Interface edits in a minibinder against an antibiotic biosynthesis monooxygenase

The target is an antibiotic biosynthesis monooxygenase from Chitinibacteraceae, or one domain of it.

Target sequence: MTSSTVAKPDIPAATQGAVFRVDQFVVPNAVLPAFMKQVRRIDALLHEMPGCEQNLVLTRAHDADTTRVLTLVQWQSQTAMVVARDFVQQIYAAEGFAPPAFIQQLGVVADFGVFGVA

Starting binder sequence: SRREKAREVLKAIKERMSPEEYEELMKKLREKFREFLPGNEEMFERAWGKFNDESMEDFLADEDEEEEEFVLSLSPSQLVFFFLKLLLKLANN

The predicted pose of the binder on its target:
């Protein structure tokens, strides 16, 4: 589910240290429990990964029928983030879980991003 | 070669530990596997067999130099996640 495992990140050239993976999702309220279950599972897993310096799952109302979910993970380096991404991908493969299909099936709109510190 | 480099990295990792520390790492590896993939003991044991037969070198050889440097910087407690990743790669192939 988490975007940290979806694609190889692009890091601004000016950042040689900490990188932030910040993803946002607009989630139909009817499927929010199912979505949040996966988000919390991955958040807990990433919390234990070498180089994970902070991880947060935040929510706010978006409109009457949807909730906005923001996930933030601070990594000590791009390498730490990539290693963790590959690890999560192996977990998903072992489970037969496909985050892009999951997101699409639930009608979730996703925005993925990798950020450096300005 | 990449395979020779991978063998050297694995040797360096194992030499950082006493036999007792390595055994403890292996126990933690099983614990973490159960935590992340409950009910998959057969998958663990199959992958474990490949791990001990040096099949892991092929999967490590696919890692770039930056990842190798990162791994060599890890504490023993952090290495459990690196080994778990490799074990899962073996299980998934």
């Amino acid at each position: 589910m988490t975007s940290s495992t979806v694609a190889k990140p692009d890091i601004p050239a000016a950042t040689q240290g900490a990188v932030f993976r910040v993803d946002q999702f607009v989630v139909p309220n009817a499927v929010l429990p199912a979505f949040m279950k996966q988000v919390r599972r991955i958040d807990a897993l990433l919390h234990e990964m070498p180089g994970c310096e902070q991880n947060l799952v935040l929510t706010r109302a978006h409109d009457a029928d949807t909730t906005r979910v923001l996930t933030l993970v601070q990594w000590q380096s791009q390498t730490a983030m990539v290693v963790a991404r590959d690890f999560v991908q192996q977990i998903y493969a072992a489970e037969g879980f496909a985050p892009p299909a999951f997101i699409q099936q639930l009608g979730v709109v996703a925005d993925f991003g990798v950020f450096g510190v300005a | 070669s990449r395979r020779e480099k991978a063998r050297e990295v694995l040797k360096a990792i194992k030499e950082r530990m006493s036999p007792e520390e390595y055994e403890e790492l292996m126990k933690k590896l099983r614990e973490k596997f159960r935590e992340f993939l409950p009910g998959n003991e057969e998958m663990f044991e199959r992958a474990w067999g490949k791990f001990n037969d040096e099949s892991m070198e092929d999967f490590l050889a696919d890692e770039d130099e930056e990842e190798e440097e990162f791994v060599l910087s890890l504490s023993p407690s952090q290495l459990v996640f690196f080994f778990l990743k490799l074990l899962l790669k073996l299980a998934n192939n």

Every structure described here, and every gain, loss or lack of effect, is computed rather than measured.

The first mutant is L37I/E63W/F70L. In the starting binder, Leu37 touches target Ala94 and Glu95, Glu63 lies near the like-charged target Asp86, and Phe70 covers target Pro50, Thr79, Ala80 and Val83. Predicted affinity falls sharply. Ile37 keeps only Ala94, Leu70 keeps only Val83, and Trp63 finds no stable partner. Lost nonpolar coverage probably outweighs a new hydrogen bond from binder Glu66 to target Thr79.

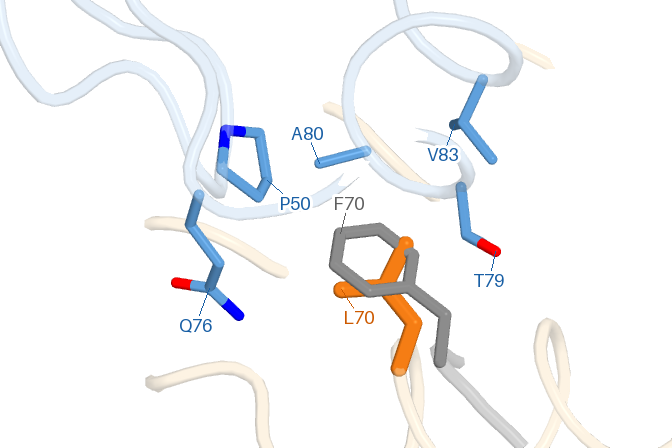
F70L is shown with the old side chain in gray, the new one in orange, and target residues including Pro50, Thr79, Ala80 and Val83 in blue. In every panel, a dashed line is a polar contact in that particular model; only those that persist from model to model count as bonds in the text.

F36V/L37N/E67D, also made from the starting binder, changes Leu37 along with Phe36, which rests against target Leu45, Phe87 and Ile91, and Glu67, which meets target Val83. It ranks far worse. The new residues only graze the target, suggesting that smaller or more polar side chains leave these hydrophobic surfaces uncovered.

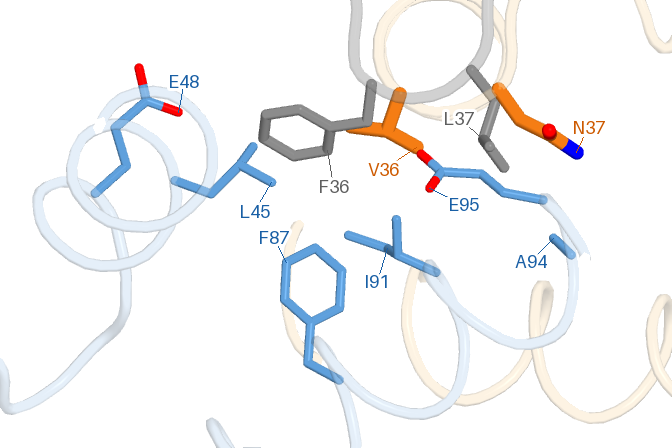
F36V/L37N is shown with target Leu45, Phe87, Ile91, Ala94 and Glu95.

L10F/F36L/E66D replaces the same phenylalanine in helix 2. Binder Leu10 has no stable target contact, and Glu66 only brushes target Thr79. The modelled interface improves, and this mutant becomes the parent sequence, on which further edits are made. Leu36 holds target Leu45 and Ile91, while binder Phe81 takes over target Phe87. Leucine may let the neighboring rings fit better, although its effect cannot be separated from those of the other edits.

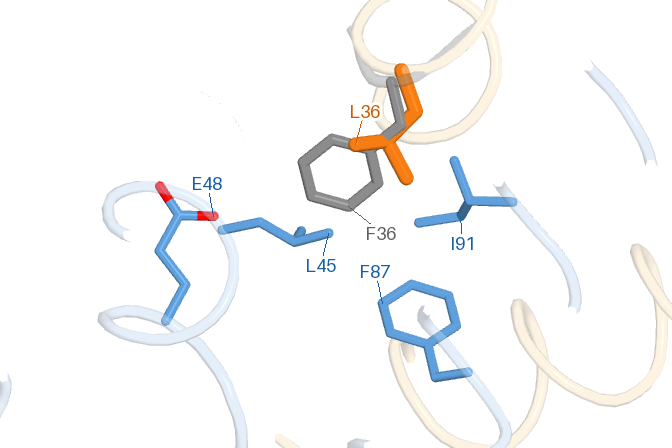
F36L is shown with target Leu45, Glu48, Phe87 and Ile91.

L36F/L74F/L84Y restores Phe36 and enlarges binder Leu74, a loop residue on target Pro50, and Leu84, which lies against target Phe87. Computed binding goes down steeply, and no reliable complex is predicted. Because the starting binder accommodates Phe36, crowding at 74 or 84 is the likelier cause.

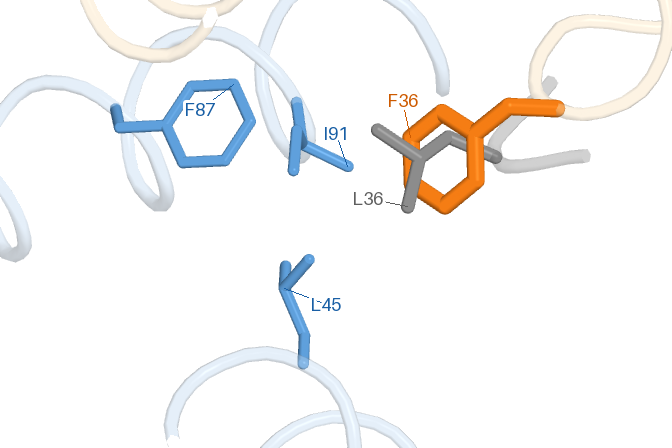
L36F is overlaid on the parent pose beside target Leu45, Phe87 and Ile91.

K32E/L36H/E67Y alters binder Lys32, which forms a salt bridge with target Glu48, together with Leu36 on target Leu45 and Ile91 and Glu67 on target Val83. The mutant ranks worse than the parent sequence. Glu32 loses the bridge, His36 retains only Ile91, and Tyr67 still meets Val83. Charge reversal and a polar ring on a hydrophobic patch could both contribute.

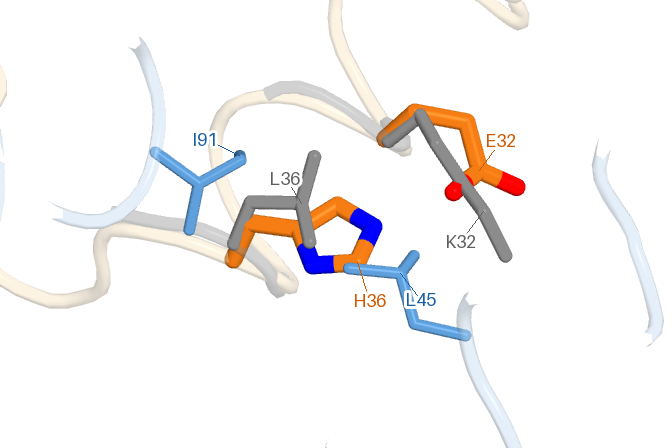
K32E/L36H is shown near target Leu45 and Ile91, with the parent overlaid on the mutant pose.

In K32L/L36I/L74R, the edited residues are the partners of target Glu48, of Leu45 and Ile91, and of Pro50, respectively. Predicted affinity falls greatly, leaving the binder's placement uncertain. Leucine cannot form the salt bridge, and arginine is probably a poor match for the nonpolar proline ring.

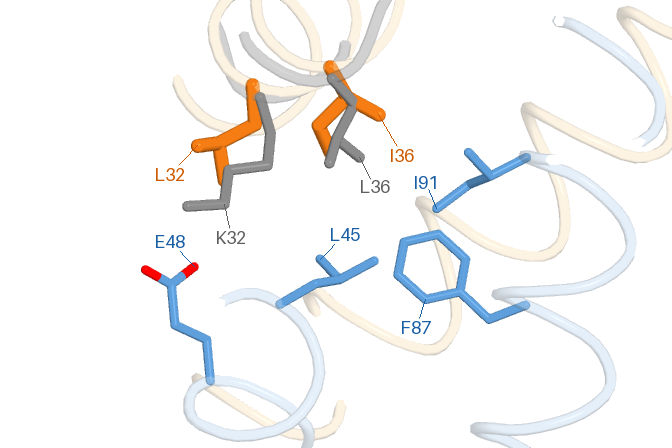
K32L/L36I is overlaid on the parent pose beside target Leu45, Glu48, Phe87 and Ile91.

K32E/L84W/K85S reverses the charge facing target Glu48 and edits helix 6, where binder Leu84 and Lys85 both touch target Phe87 and Lys85 also meets target Asp86. The modelled interface deteriorates severely, with no dependable pose. Besides the charge mismatch, tryptophan may be too large and serine too short.

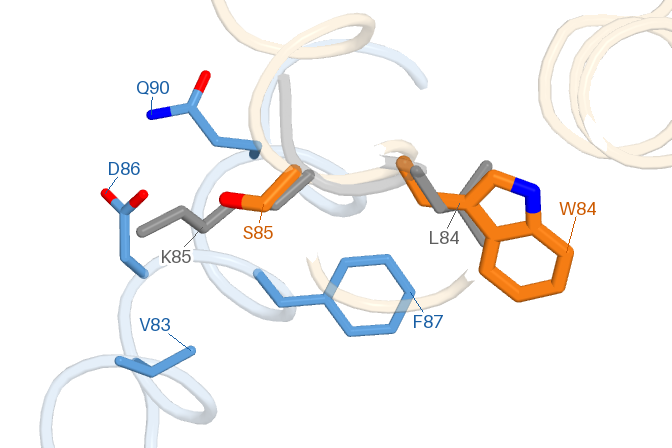
L84W/K85S is shown with target Val83, Asp86, Phe87 and Gln90.

L37M/Q78F/F81V changes binder Leu37 on target Ala94 and Glu95, Gln78 on target Pro50, and Phe81, which spans target Glu48, Met49, Pro50 and Phe87. It ranks far worse and cannot be placed with confidence. Valine is probably too small to bridge the target's loop and helix as the aromatic ring does.

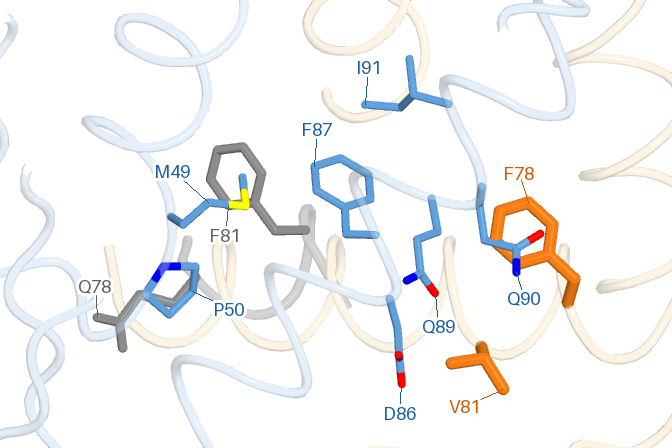
Q78F/F81V is overlaid on the parent pose near target Met49, Pro50, Asp86 and Phe87.

I13L/F81Q/K85I edits that same ring, Lys85 beside target Asp86 and Phe87, and binder Ile13, which has no lasting target contact. Computed binding goes down markedly. Gln81 keeps target Glu48 and Pro50 but loses Met49 and Phe87, and Ile85 loses Asp86. An amide seems a poor substitute among hydrophobic partners, and removing the positive charge near Asp86 may add to the cost.

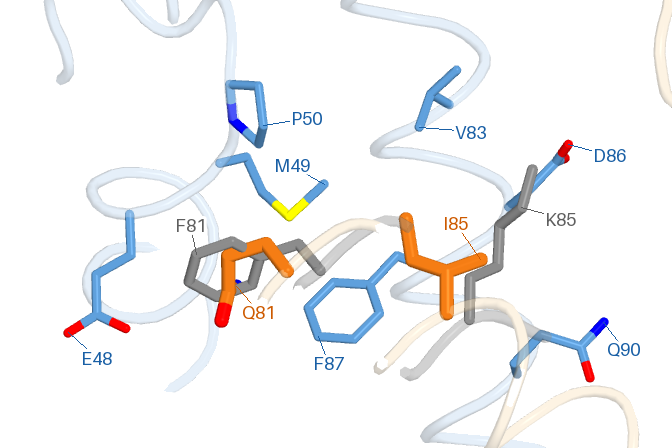
F81Q/K85I is shown with target Glu48, Met49, Pro50, Asp86 and Phe87.

K5R/E69Q/F82I changes residues in binder helices 1, 5 and 6, none in sustained contact with the target. Predicted affinity rises, and these edits join the parent sequence. Arg5 and Gln69 stay off the interface, and Ile82 just grazes target Val83. Binder Glu63 no longer sits near target Asp86, which may ease repulsion, but binder Glu67 and Leu88 lose their packing against target Val83 and Ile91, respectively. The contacts do not clearly explain the gain.

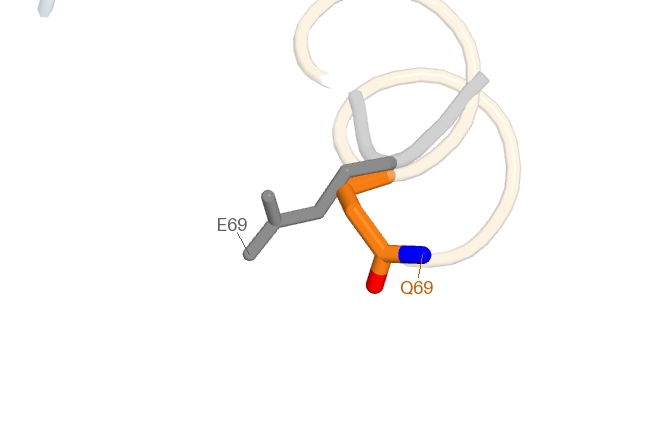
E69Q is shown with no target residue near enough to draw.

F81R/K89Y/N92R replaces the bridging Phe81, Lys89 on target Gln90, and Asn92, which hydrogen bonds to target Gln90 and the backbone of Gln90 and Ala94. This mutant ranks far worse than the new parent sequence and yields no trustworthy complex. Arginine probably reproduces neither the ring's packing nor the short amide's hydrogen bond geometry.

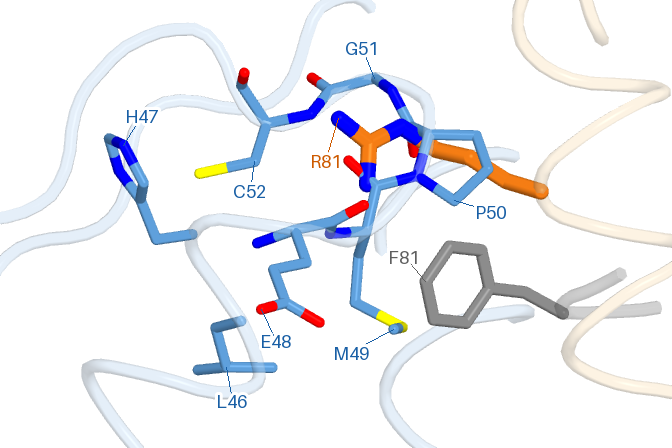
F81R is overlaid on the parent pose beside target Glu48, Met49 and Pro50.

F81A/L84Q/K89R edits binder Phe81 and Leu84, which share target Phe87, and Lys89 beside target Gln90. The modelled interface deteriorates greatly, and the pose is unresolved. Loss of hydrophobic cover around Phe87 is a plausible reason.

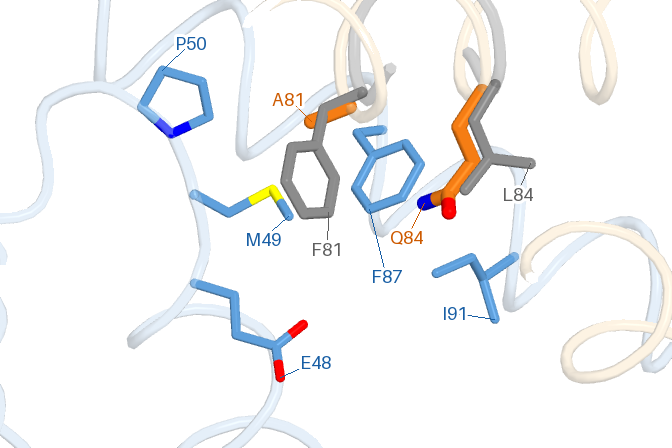
F81A/L84Q is overlaid on the parent pose near target Met49, Pro50, Phe87 and Ile91.

E67N/I82L/L88M changes binder Glu67 and Ile82, both now at the fringe of the interface, and Leu88, which sits against target Phe87 and Gln90. Predicted affinity falls sharply. Met88 keeps those partners and adds target Ile91, while binder Phe81 loses Phe87 and Leu82 has no stable contact. Methionine may disturb the nearby packing, but these modest shifts hardly explain so large a drop.

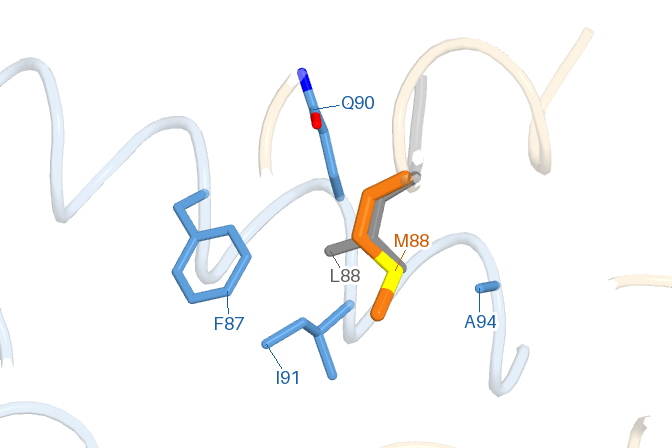
L88M is shown with target Phe87, Gln90, Ile91 and Ala94.

L74V/Q78F/F81R edits binder residues that all touch target Pro50. Computed binding goes down steeply, without a credible pose. Placing a charge at 81 while reshaping its neighbors probably disrupts the fit around the proline.

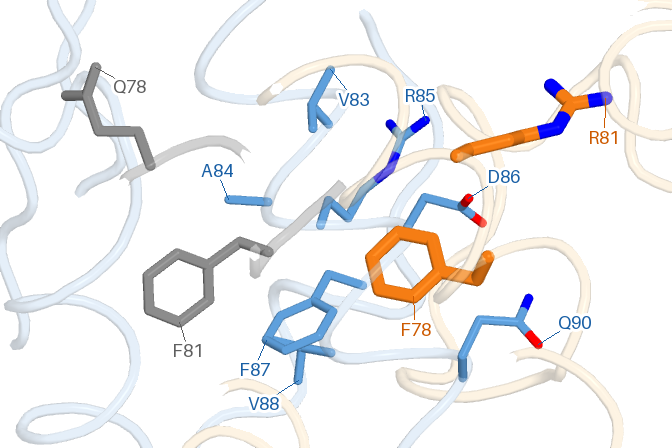
Q78F/F81R is overlaid on the parent pose near target Val83, Asp86, Phe87 and Gln90.

M43L/Q78V/L88G alters binder Met43 on target Ala94, Gln78 on target Pro50, and Leu88 on target Phe87 and Gln90. It ranks far worse, and its position on the target is uncertain. Glycine removes a packing side chain and, like valine, may destabilize helix 6.

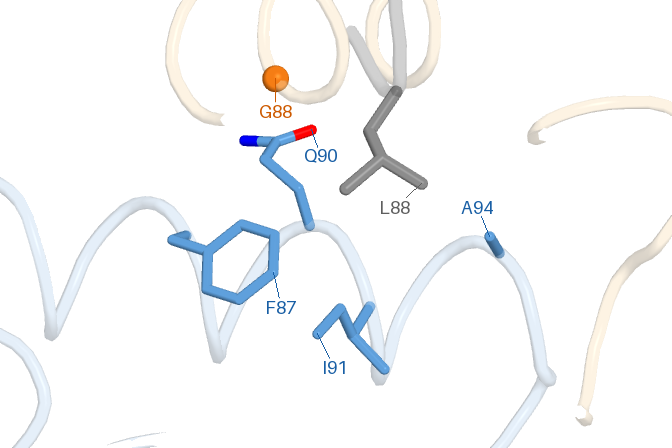
L88G is shown with target Phe87, Gln90, Ile91 and Ala94.

L37S/K85F/K89N replaces binder Leu37 on target Ala94 and Glu95, Lys89 on target Gln90, and Lys85, which now forms a salt bridge with target Asp86. Predicted affinity falls greatly, and no reliable pose emerges. Phenylalanine cannot pair with the acid, and the shorter serine and asparagine may not reach their partners.

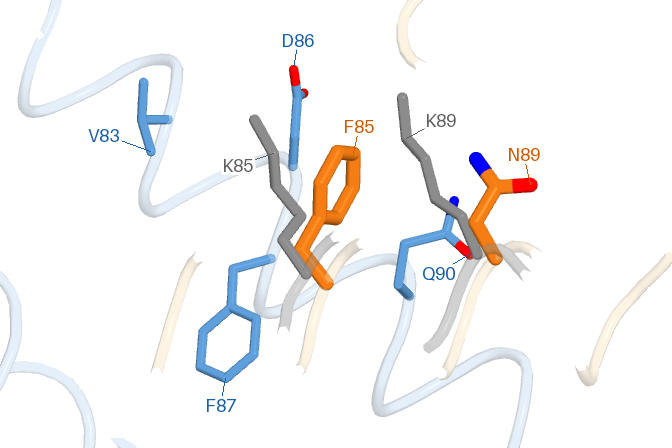
K85F/K89N is shown with target Val83, Asp86, Phe87 and Gln90.

L74I/K85R/L88F changes the partners of target Pro50, of Asp86 and Phe87, and of Phe87 and Gln90, respectively. The modelled interface deteriorates severely, with no well-defined complex. Since charge and hydrophobic character are preserved, side-chain shape probably matters at one or more of these positions.

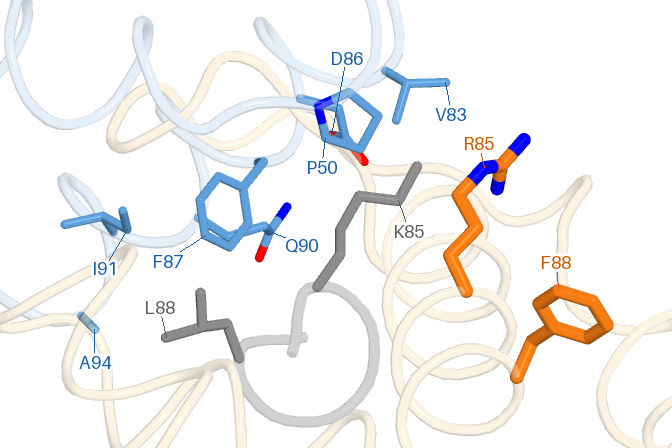
K85R/L88F is overlaid on the parent pose near target Asp86, Phe87, Gln90 and Ile91.

L36P/F70L/N92E edits binder Leu36 on target Leu45 and Ile91, Phe70 on the patch around target Pro50 and Val83, and the hydrogen-bonding Asn92. Computed binding goes far down, and the placement is unreliable. Proline may distort helix 2, leucine offers less surface than phenylalanine, and a charged glutamate side chain cannot donate hydrogen bonds.

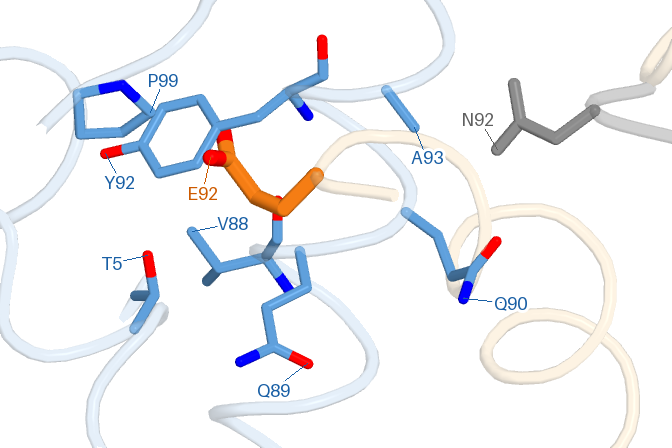
N92E is overlaid on the parent pose near target Gln89, Gln90, Tyr92 and Ala93.

The best design combines L10F/F36L/E66D with K5R/E69Q/F82I. It ranks far better than the starting binder, and its interface is predicted with confidence.

Final binder sequence: SRRERAREVFKAIKERMSPEEYEELMKKLREKFRELLPGNEEMFERAWGKFNDESMEDFLADEDEDEEQFVLSLSPSQLVFIFLKLLLKLANN

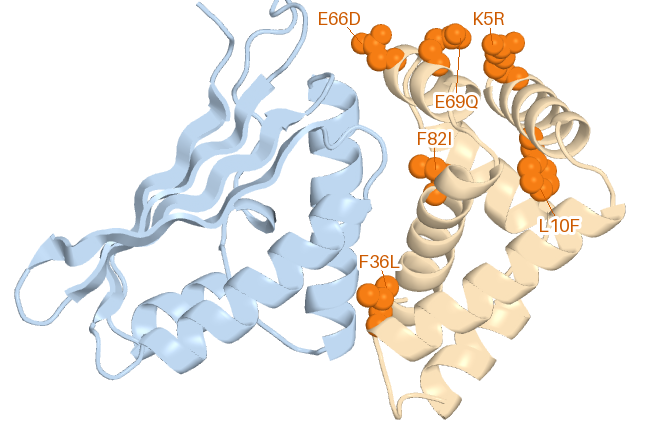
The final complex is shown with the target in pale blue, the binder in pale orange, and side chains that differ from the start as orange spheres.

The predictions favor a closely fitted hydrophobic center, although edits always come in groups and individual preferences remain inferences. Binder Phe70 and Phe81 supply aromatic rings around target Pro50, supported by Leu74 and Gln78, while Phe81, Leu84 and Leu88 surround target Phe87. Leucine at binder position 36 suits target Leu45 and Ile91, with phenylalanine also accommodated, and binder Leu37 and Met43 cover target Ala94.

Around this center, the predictions favor binder Lys32 and Lys85 opposite target Glu48 and Asp86, Lys89 along target Gln90, and a short amide at 92 for hydrogen bonds to target Gln90 and Ala94. They disfavor mutants that remove those salt bridges, shrink Phe70, make position 81 small or polar, or put larger or polar side chains in place of the interface leucines. Both gains leave the main contact residues of helix 6 unchanged, and most of their edits lie at or beyond the edge of the interface.